Mutations in a minibinder against a DUF1491 family protein

The target, a DUF1491 family protein from Pleomorphomonadaceae: MRVTTDFWVSAYVRRRNDGGRFTAVVRRGSAEAGAVFVKISRLDGTADLFAPLPQAFFGEGETATTGGRIFEQVMVAAPEADVDSRLASERRFDPDCWIVESESRDGGHDLDVRSADDLG

The starting binder, a helical protein of 80 residues: SLERAFVLRDLREFAATLLRLQGMSKELDEFGEKYDMNYLETLEIMAEFFGPPKNAVQRLYYDGFKEALEKYREILKREQ

Here is the predicted structure of the unmutated complex.
Amino acid sequence: MRVTTDFWVSAYVRRRNDGGRFTAVVRRGSAEAGAVFVKISRLDGTADLFAPLPQAFFGEGETATTGGRIFEQVMVAAPEADVDSRLASERRFDPDCWIVESESRDGGHDLDVRSADDLG
Amino acid sequence: SLERAFVLRDLREFAATLLRLQGMSKELDEFGEKYDMNYLETLEIMAEFFGPPKNAVQRLYYDGFKEALEKYREILKREQ
Repeated sequence: MRVTTDFWVSAYVRRRNDGGRFTAVVRRGSAEAGAVFVKISRLDGTADLFAPLPQAFFGEGETATTGGRIFEQVMVAAPEADVDSRLASERRFDPDCWIVESESRDGGHDLDVRSADDLG
Repeated sequence: SLERAFVLRDLREFAATLLRLQGMSKELDEFGEKYDMNYLETLEIMAEFFGPPKNAVQRLYYDGFKEALEKYREILKREQ
């Protein structure tokens, strides 16, 4: 059974907020099949950006705590304006994507993070 | 259809990953501004743009894109 994007995002937002990390959907995409980008604002003028890795590699299922969504960190503590510019490009490329922003001074993200190189 | 939407997501994720691996952020903007990724013709142009993969990592994502593209072709034929 495949978890819809809306369900996955709702669960992630709830987990983050329950853990005391302000988190919101800043852009909604396709409820069923949208890709998810996550921005972690470090509250010091920098942010991290996590882009989705192709879910087709990981099957439909439940893996680990992420509900089967795997991410690559594509920006590390970059100026927030640069992260926002990158997200604008990703949004233009994929108008069905979701953007979720979460605040975390220590950079915690609760995502399953891998490198595209490691899957090769 | 829902099947079509999932395959299109796969195509977009593979393509975006390939662009990132190749350092082609300008091309990401260009494709997003000039082309509609829902159209088979656009996806075919992207397949040619990526060209032959230069290493094993790129080949993995290139092969994934090509496999998803074949599924998309099949779905479009069925839904005509």

The site on the target had two nonpolar patches. Pro54 and Phe57, with Ala116 and Leu119 nearby, faced binder helices 1 and 4, while target Phe93 met helices 1, 2 and 3. Charged target residues bordered both, including Arg2 and Arg69 toward the start of helix 1, and Arg86, Glu90, Arg92, Asp94 and Asp96 around Phe93. All structures and effects on binding were computed from models of the complex, not measured. Each mutant was built from and compared with the parent sequence, meaning the best design up to that point.

1. Asp10→Glu in helix 1 was paired with Tyr61→Phe in helix 4. Asp10 had only grazed target Ala56, while Tyr61 lay against target Pro54, Phe57 and Ala116 and hydrogen-bonded to the Ala116 backbone. Predicted binding was essentially unchanged, and the parent sequence stayed. Glu10 formed a salt bridge with target Arg2, and Phe61 added target Leu53 and Leu119 to the ring's contacts. However, the bond to Ala116 disappeared, as did those from binder Glu13 to target Gln55, so gains and losses may have cancelled.

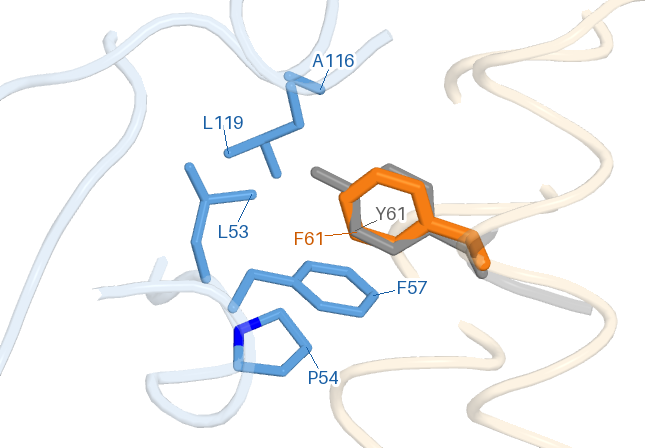
Tyr61→Phe beside target Leu53, Pro54, Phe57, Ala116 and Leu119, with the old side chain gray, the new one orange and target residues blue. Throughout, dashed lines are the polar contacts of just the one model drawn; the text follows the consensus of the predictions, so the two can differ.

2. Glu33→Ala shortened a helix 2 residue that had marginal contact with target Arg92. Predicted affinity held level, and the mutation was not kept. Alanine remained at the fringe of Arg92, suggesting that the glutamate had contributed little in this setting.

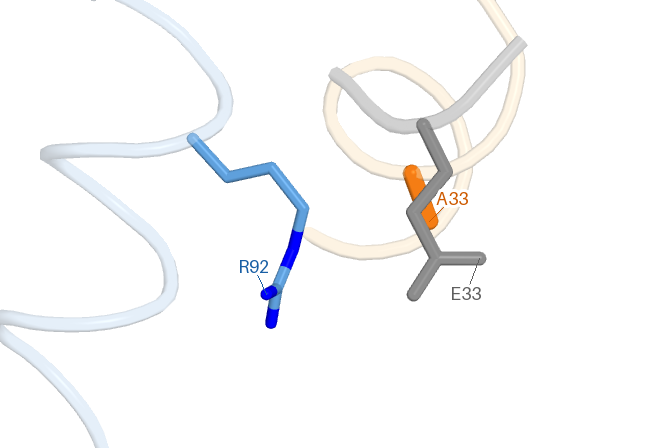
Glu33→Ala near target Arg92.

3. Phe14→Leu was combined with Tyr61→Phe. Both original rings touched target Pro54 and Phe57, with Phe14 also reaching Ala56 and Tyr61 reaching Ala116. The complex was predicted to be about as stable as before, so neither mutation was retained. Leu14 lost target Ala56, but both new residues still covered Pro54 and Phe57. The patch apparently accepted other sizeable nonpolar side chains.

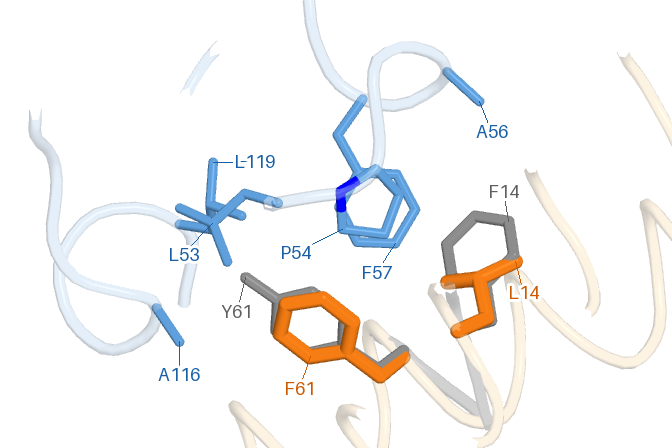
Phe14→Leu and Tyr61→Phe with target Pro54, Ala56, Phe57 and Ala116.

4. Arg9→Pro and Arg12→Glu both altered helix 1. Arg9 had rested on target Ala33 and Gly34, near the like charges of Arg2 and Arg69, and Arg12 had formed salt bridges with target Asp94 and Asp96. Predicted binding was far weaker, and the mutant was dropped. No reliable binding arrangement emerged. Proline probably disturbed the helix and glutamate probably repelled the aspartates, but their effects could not be separated.

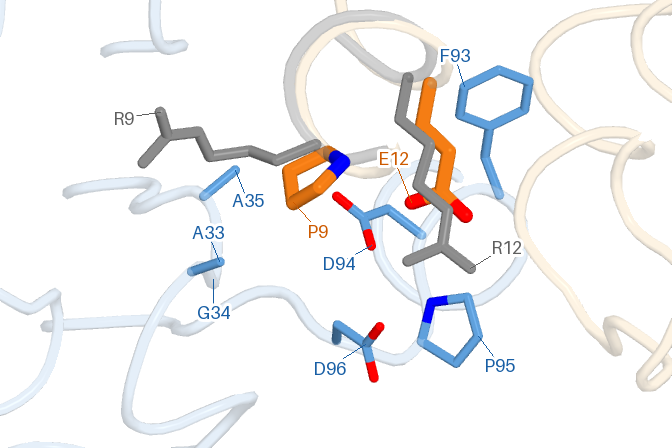
Arg9→Pro and Arg12→Glu laid onto the parent's pose, near target Ala33, Gly34, Asp94 and Asp96.

5. Asp10→Ala removed a carboxylate that had lightly brushed target Ala56. It made no appreciable difference to predicted affinity and was not carried forward. Ala10 had no consistent partner on the target. Binder Glu13 again lost its hydrogen bonds to target Gln55, which suggested that neither they nor Asp10 mattered much in this parent sequence.

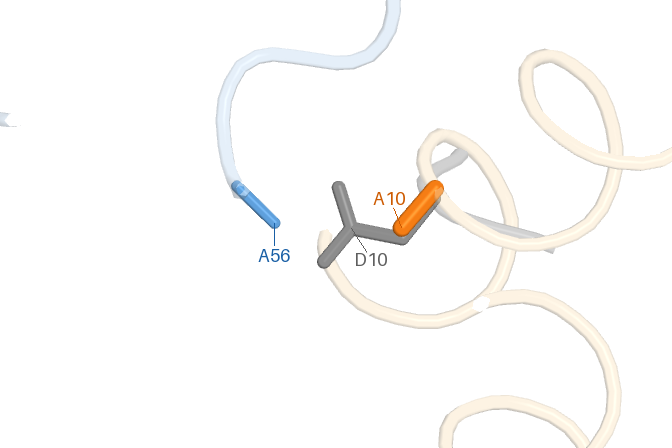
Asp10→Ala next to target Ala56.

6. Asp29→Trp replaced a helix 2 residue that hydrogen-bonded to target Ser89 and formed a salt bridge with target Arg92. The mutation was predicted to destabilize the complex and was set aside. The binder's placement became uncertain, leaving no new contacts to read. A bulky, neutral indole could not reproduce the charge pairing and may also have crowded the site.

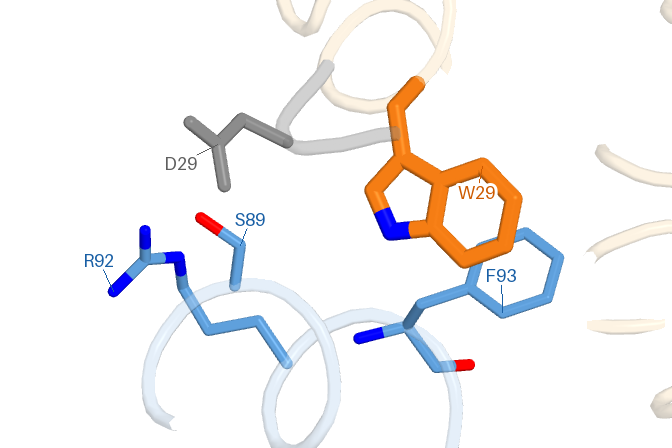
Asp29→Trp with target Ser89, Arg92 and Phe93.

7. Asp10→Pro and Leu21→Lys changed peripheral residues of helix 1, the first skimming target Ala56 and the second target Ala116 and Asp117. Predicted affinity fell, and the parent sequence stood. The model gave no dependable contacts. Since position 10 had tolerated glutamate and alanine, proline's disruption of helical hydrogen bonding was a plausible cause, although the lysine could also have been responsible.

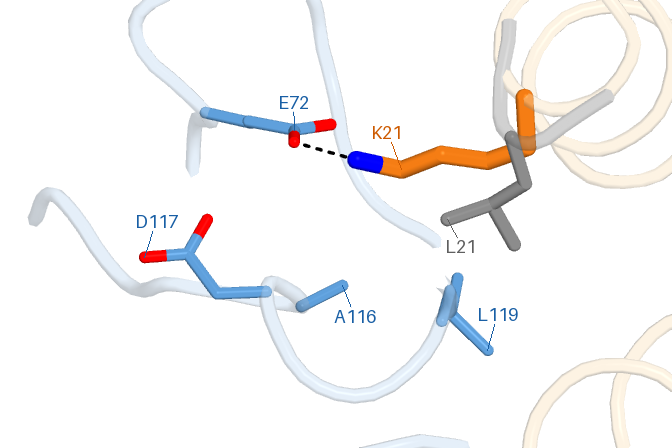
Leu21→Lys near target Glu72, Ala116, Asp117 and Leu119.

8. Phe14→Ala removed the helix 1 ring that covered target Pro54, Ala56 and Phe57. This mutant had weaker predicted binding and was discarded. It could not be positioned with confidence, but the comparison with mutant 3 was informative: leucine seemed large enough to fill the space over the patch, whereas a methyl group did not.

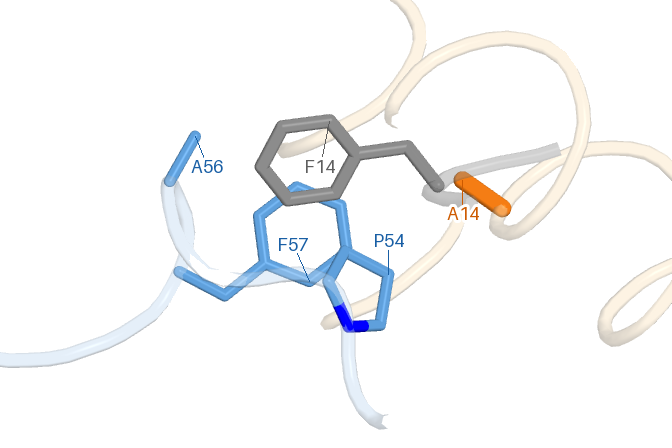
Phe14→Ala opposite target Pro54, Ala56 and Phe57.

9. Thr17→Trp enlarged a small helix 1 residue that sat against target Pro54. Predicted affinity fell, so threonine stayed. With no well-defined complex to inspect, the likeliest explanation was that tryptophan needed more room than the gap between helix and target allowed.

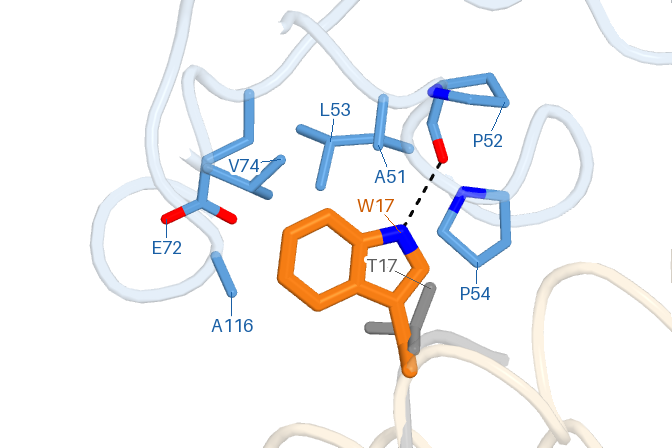
Thr17→Trp among target Pro52, Leu53, Pro54, Glu72 and Ala116.

10. Phe14→Asn and Phe31→Ile involved both nonpolar patches. Phe14 had touched target Pro54, Ala56 and Phe57, and Phe31 in helix 2 had touched target Phe93. Together they were predicted to destabilize the complex severely, and neither was kept. The new contacts were unresolved. A small polar amide probably suited the Pro54 patch poorly, and losing the ring beside Phe93 may have added to the cost, though Phe31→Ile was never tested alone.

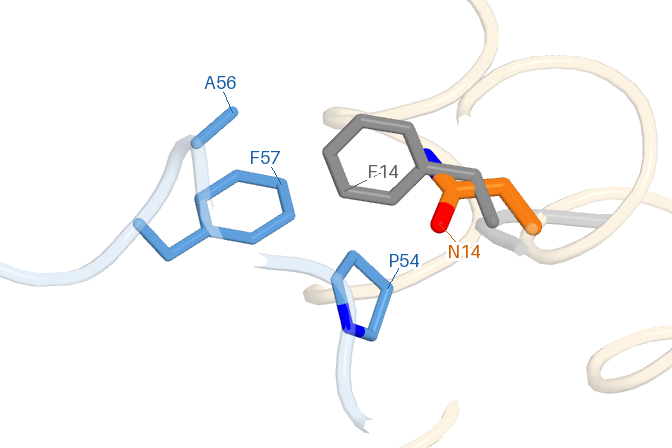
Phe14→Asn facing target Pro54, Ala56 and Phe57.

11. Thr17→Phe put a different aromatic residue in place of the threonine beside target Pro54. Predicted binding was weaker than for the parent sequence, which was retained. The model again settled on no trustworthy arrangement. That phenylalanine and tryptophan fared alike pointed to a size limit here, even next to a nonpolar target residue.

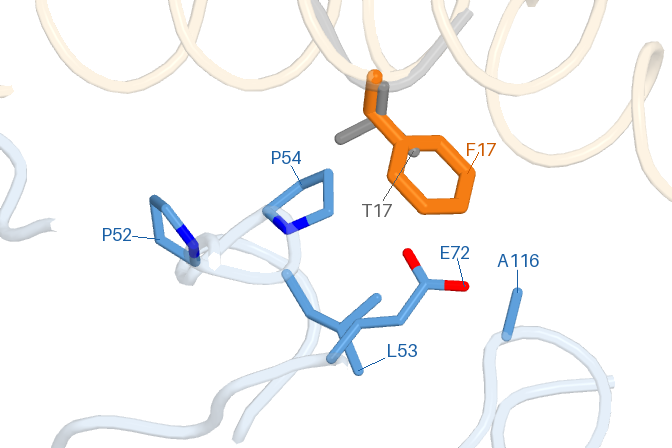
Thr17→Phe with target Pro52, Leu53, Pro54, Glu72 and Ala116.

12. Leu2→Ala came with Tyr61→Asn. Leu2 had leaned on target Glu32, and Tyr61 on target Pro54, Phe57 and Ala116. Predicted affinity fell steeply, and the pair was rejected. No convincing bound structure was obtained. Because phenylalanine had been tolerated at position 61, losing the ring was a likelier cause than losing the hydroxyl, but a contribution from Leu2→Ala could not be excluded.

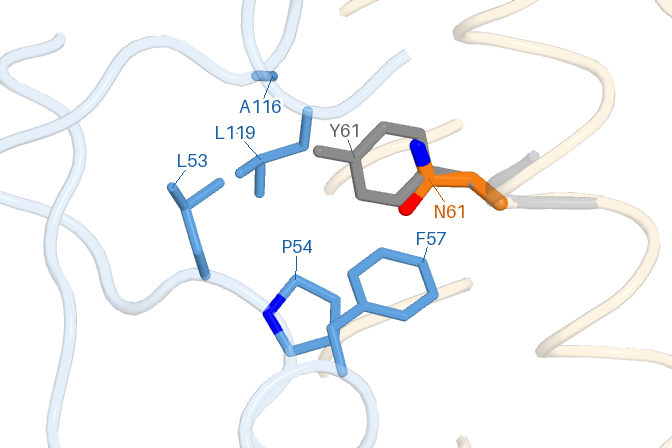
Tyr61→Asn laid onto the parent's pose, with target Pro54, Phe57, Ala116 and Leu119.

13. Phe6→Glu exchanged a helix 1 ring that lay against target Arg2 and Ala33 for an acidic side chain. Predicted binding was much stronger, and this mutant became the parent sequence. Glu6 formed a salt bridge with Arg2. Nearby, target Gln55 traded its hydrogen bonds with binder Glu13 for bonds with binder Arg9 and Asp10. A negative charge probably complemented Arg2 better than a ring did, and may have eased the repulsion between that arginine and binder Arg9.

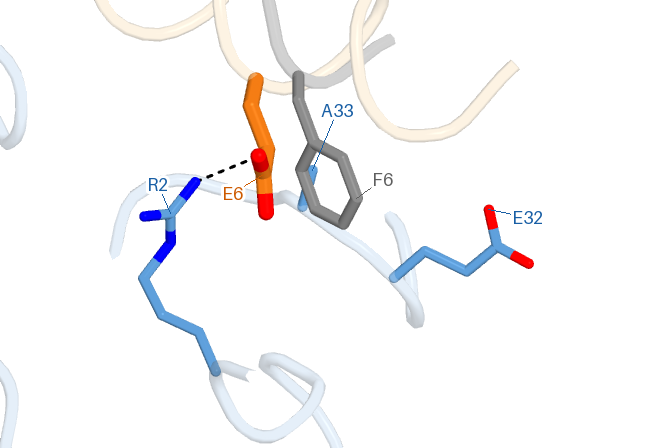
Phe6→Glu beside target Arg2, Glu32 and Ala33.

14. Arg20→Lys kept a positive charge in helix 1. In the new parent sequence, Arg20 lay against target Arg86, hydrogen-bonded to Ser89 and formed a salt bridge with Glu90. The exchange was predicted to destabilize the complex, so arginine remained. Lys20 preserved the Arg86 and Glu90 contacts but lost Ser89, and binder Glu33 ceased to rest against target Arg92. Arginine's broad guanidinium group could apparently serve neighboring partners at once in a way that lysine's amine could not.

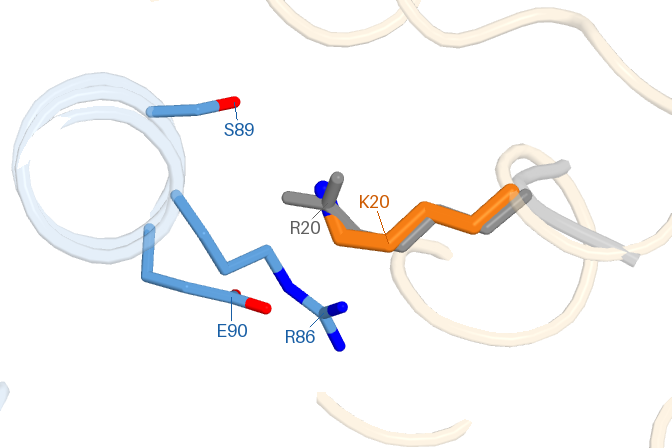
Arg20→Lys with target Arg86, Ser89 and Glu90.

15. Leu60→Met altered a helix 4 residue in contact with target Phe57 and Leu119. Predicted binding stayed about the same, and leucine was kept. Methionine held those contacts and also reached target Ala116. The added contact may have been too small to matter, or offset by the cost of ordering a more flexible side chain.

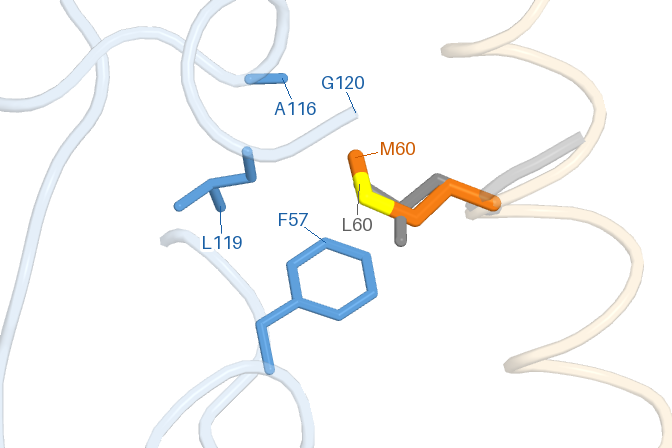
Leu60→Met near target Phe57, Ala116, Leu119 and Gly120.

16. Glu13→Ile replaced a helix 1 glutamate that now lay on target Pro52 and Pro54, without its earlier bonds to Gln55. Predicted affinity rose sharply, and Ile13 joined Glu6 in the parent sequence. Isoleucine touched both prolines and added target Leu53, while binder Phe14 lost contact with target Ala56. The gain most likely came from covering a nonpolar surface with hydrocarbon, avoiding the cost of stripping water from an unpaired charge.

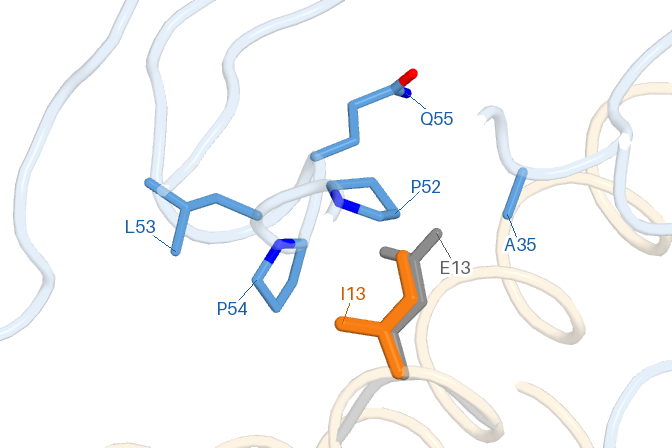
Glu13→Ile among target Ala35, Pro52, Leu53, Pro54 and Gln55.

17. Arg12→Lys was paired with Glu67→Lys. Arg12 had touched target Phe93 and formed salt bridges with Asp94 and Asp96, whereas Glu67 in helix 4 had no persistent target contact. The pair was predicted to stabilize the complex, and both were kept. Lys12 retained the salt bridges but left Phe93, and Lys67 found no regular partner. Binder Asn38 gained a hydrogen bond to target Asp96, and binder Ile13 exchanged target Leu53 for Ala35. The slimmer lysine may have made room for Asn38, or the more positive overall charge may have helped, so neither mutation could be credited alone.

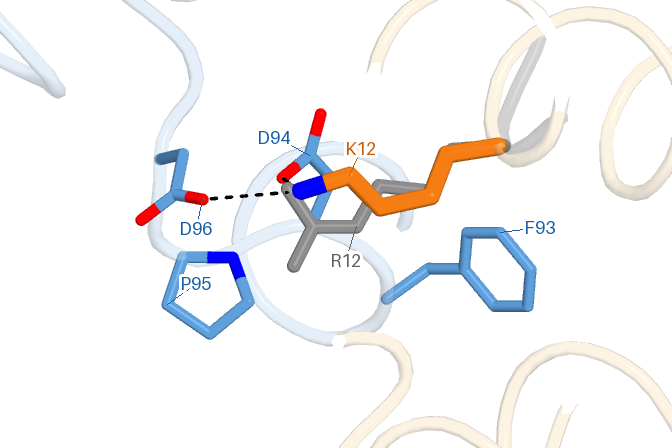
Arg12→Lys beside target Phe93, Asp94, Pro95 and Asp96.

The best design carried Phe6→Glu, Arg12→Lys, Glu13→Ile and Glu67→Lys. Its interface was modelled with confidence, and its predicted binding was far stronger than that of the starting binder.

Its sequence: SLERAEVLRDLKIFAATLLRLQGMSKELDEFGEKYDMNYLETLEIMAEFFGPPKNAVQRLYYDGFKKALEKYREILKREQ

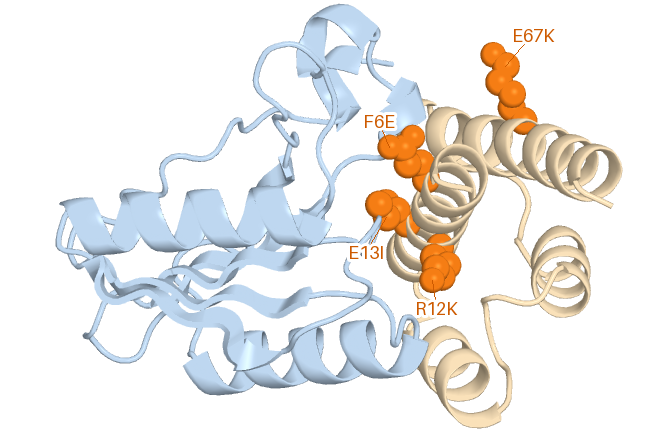
The whole final complex, with the target pale blue, the binder pale orange and the side chains that differ from the start as orange spheres.

Overall, the predictions favored a binder that covered both nonpolar patches and matched the charges around them. Binder Ile13, Phe14, Leu60 and Tyr61 carried the interface over target Pro52, Pro54 and Phe57. Position 13 did much better with isoleucine than glutamate, while leucine at 14, methionine at 60 and phenylalanine at 61 were tolerated. Binder Ala15, Ala16, Leu28, Phe31, Met37 and Met46 made a nonpolar cradle for target Phe93, although none was tested individually.

At the polar borders, the predictions favored an acidic residue at binder position 6 for target Arg2, a basic one at 12 for target Asp94 and Asp96, arginine at 20 for target Ser89 and Glu90, and aspartate at 29 for target Ser89 and Arg92. They disfavored aromatic bulk at binder positions 17 and 29, alanine at 14 and lysine at 20. On the less direct evidence of paired mutations, they also argued against proline in helix 1, a negative charge at 12, and small polar residues at 14 or 61.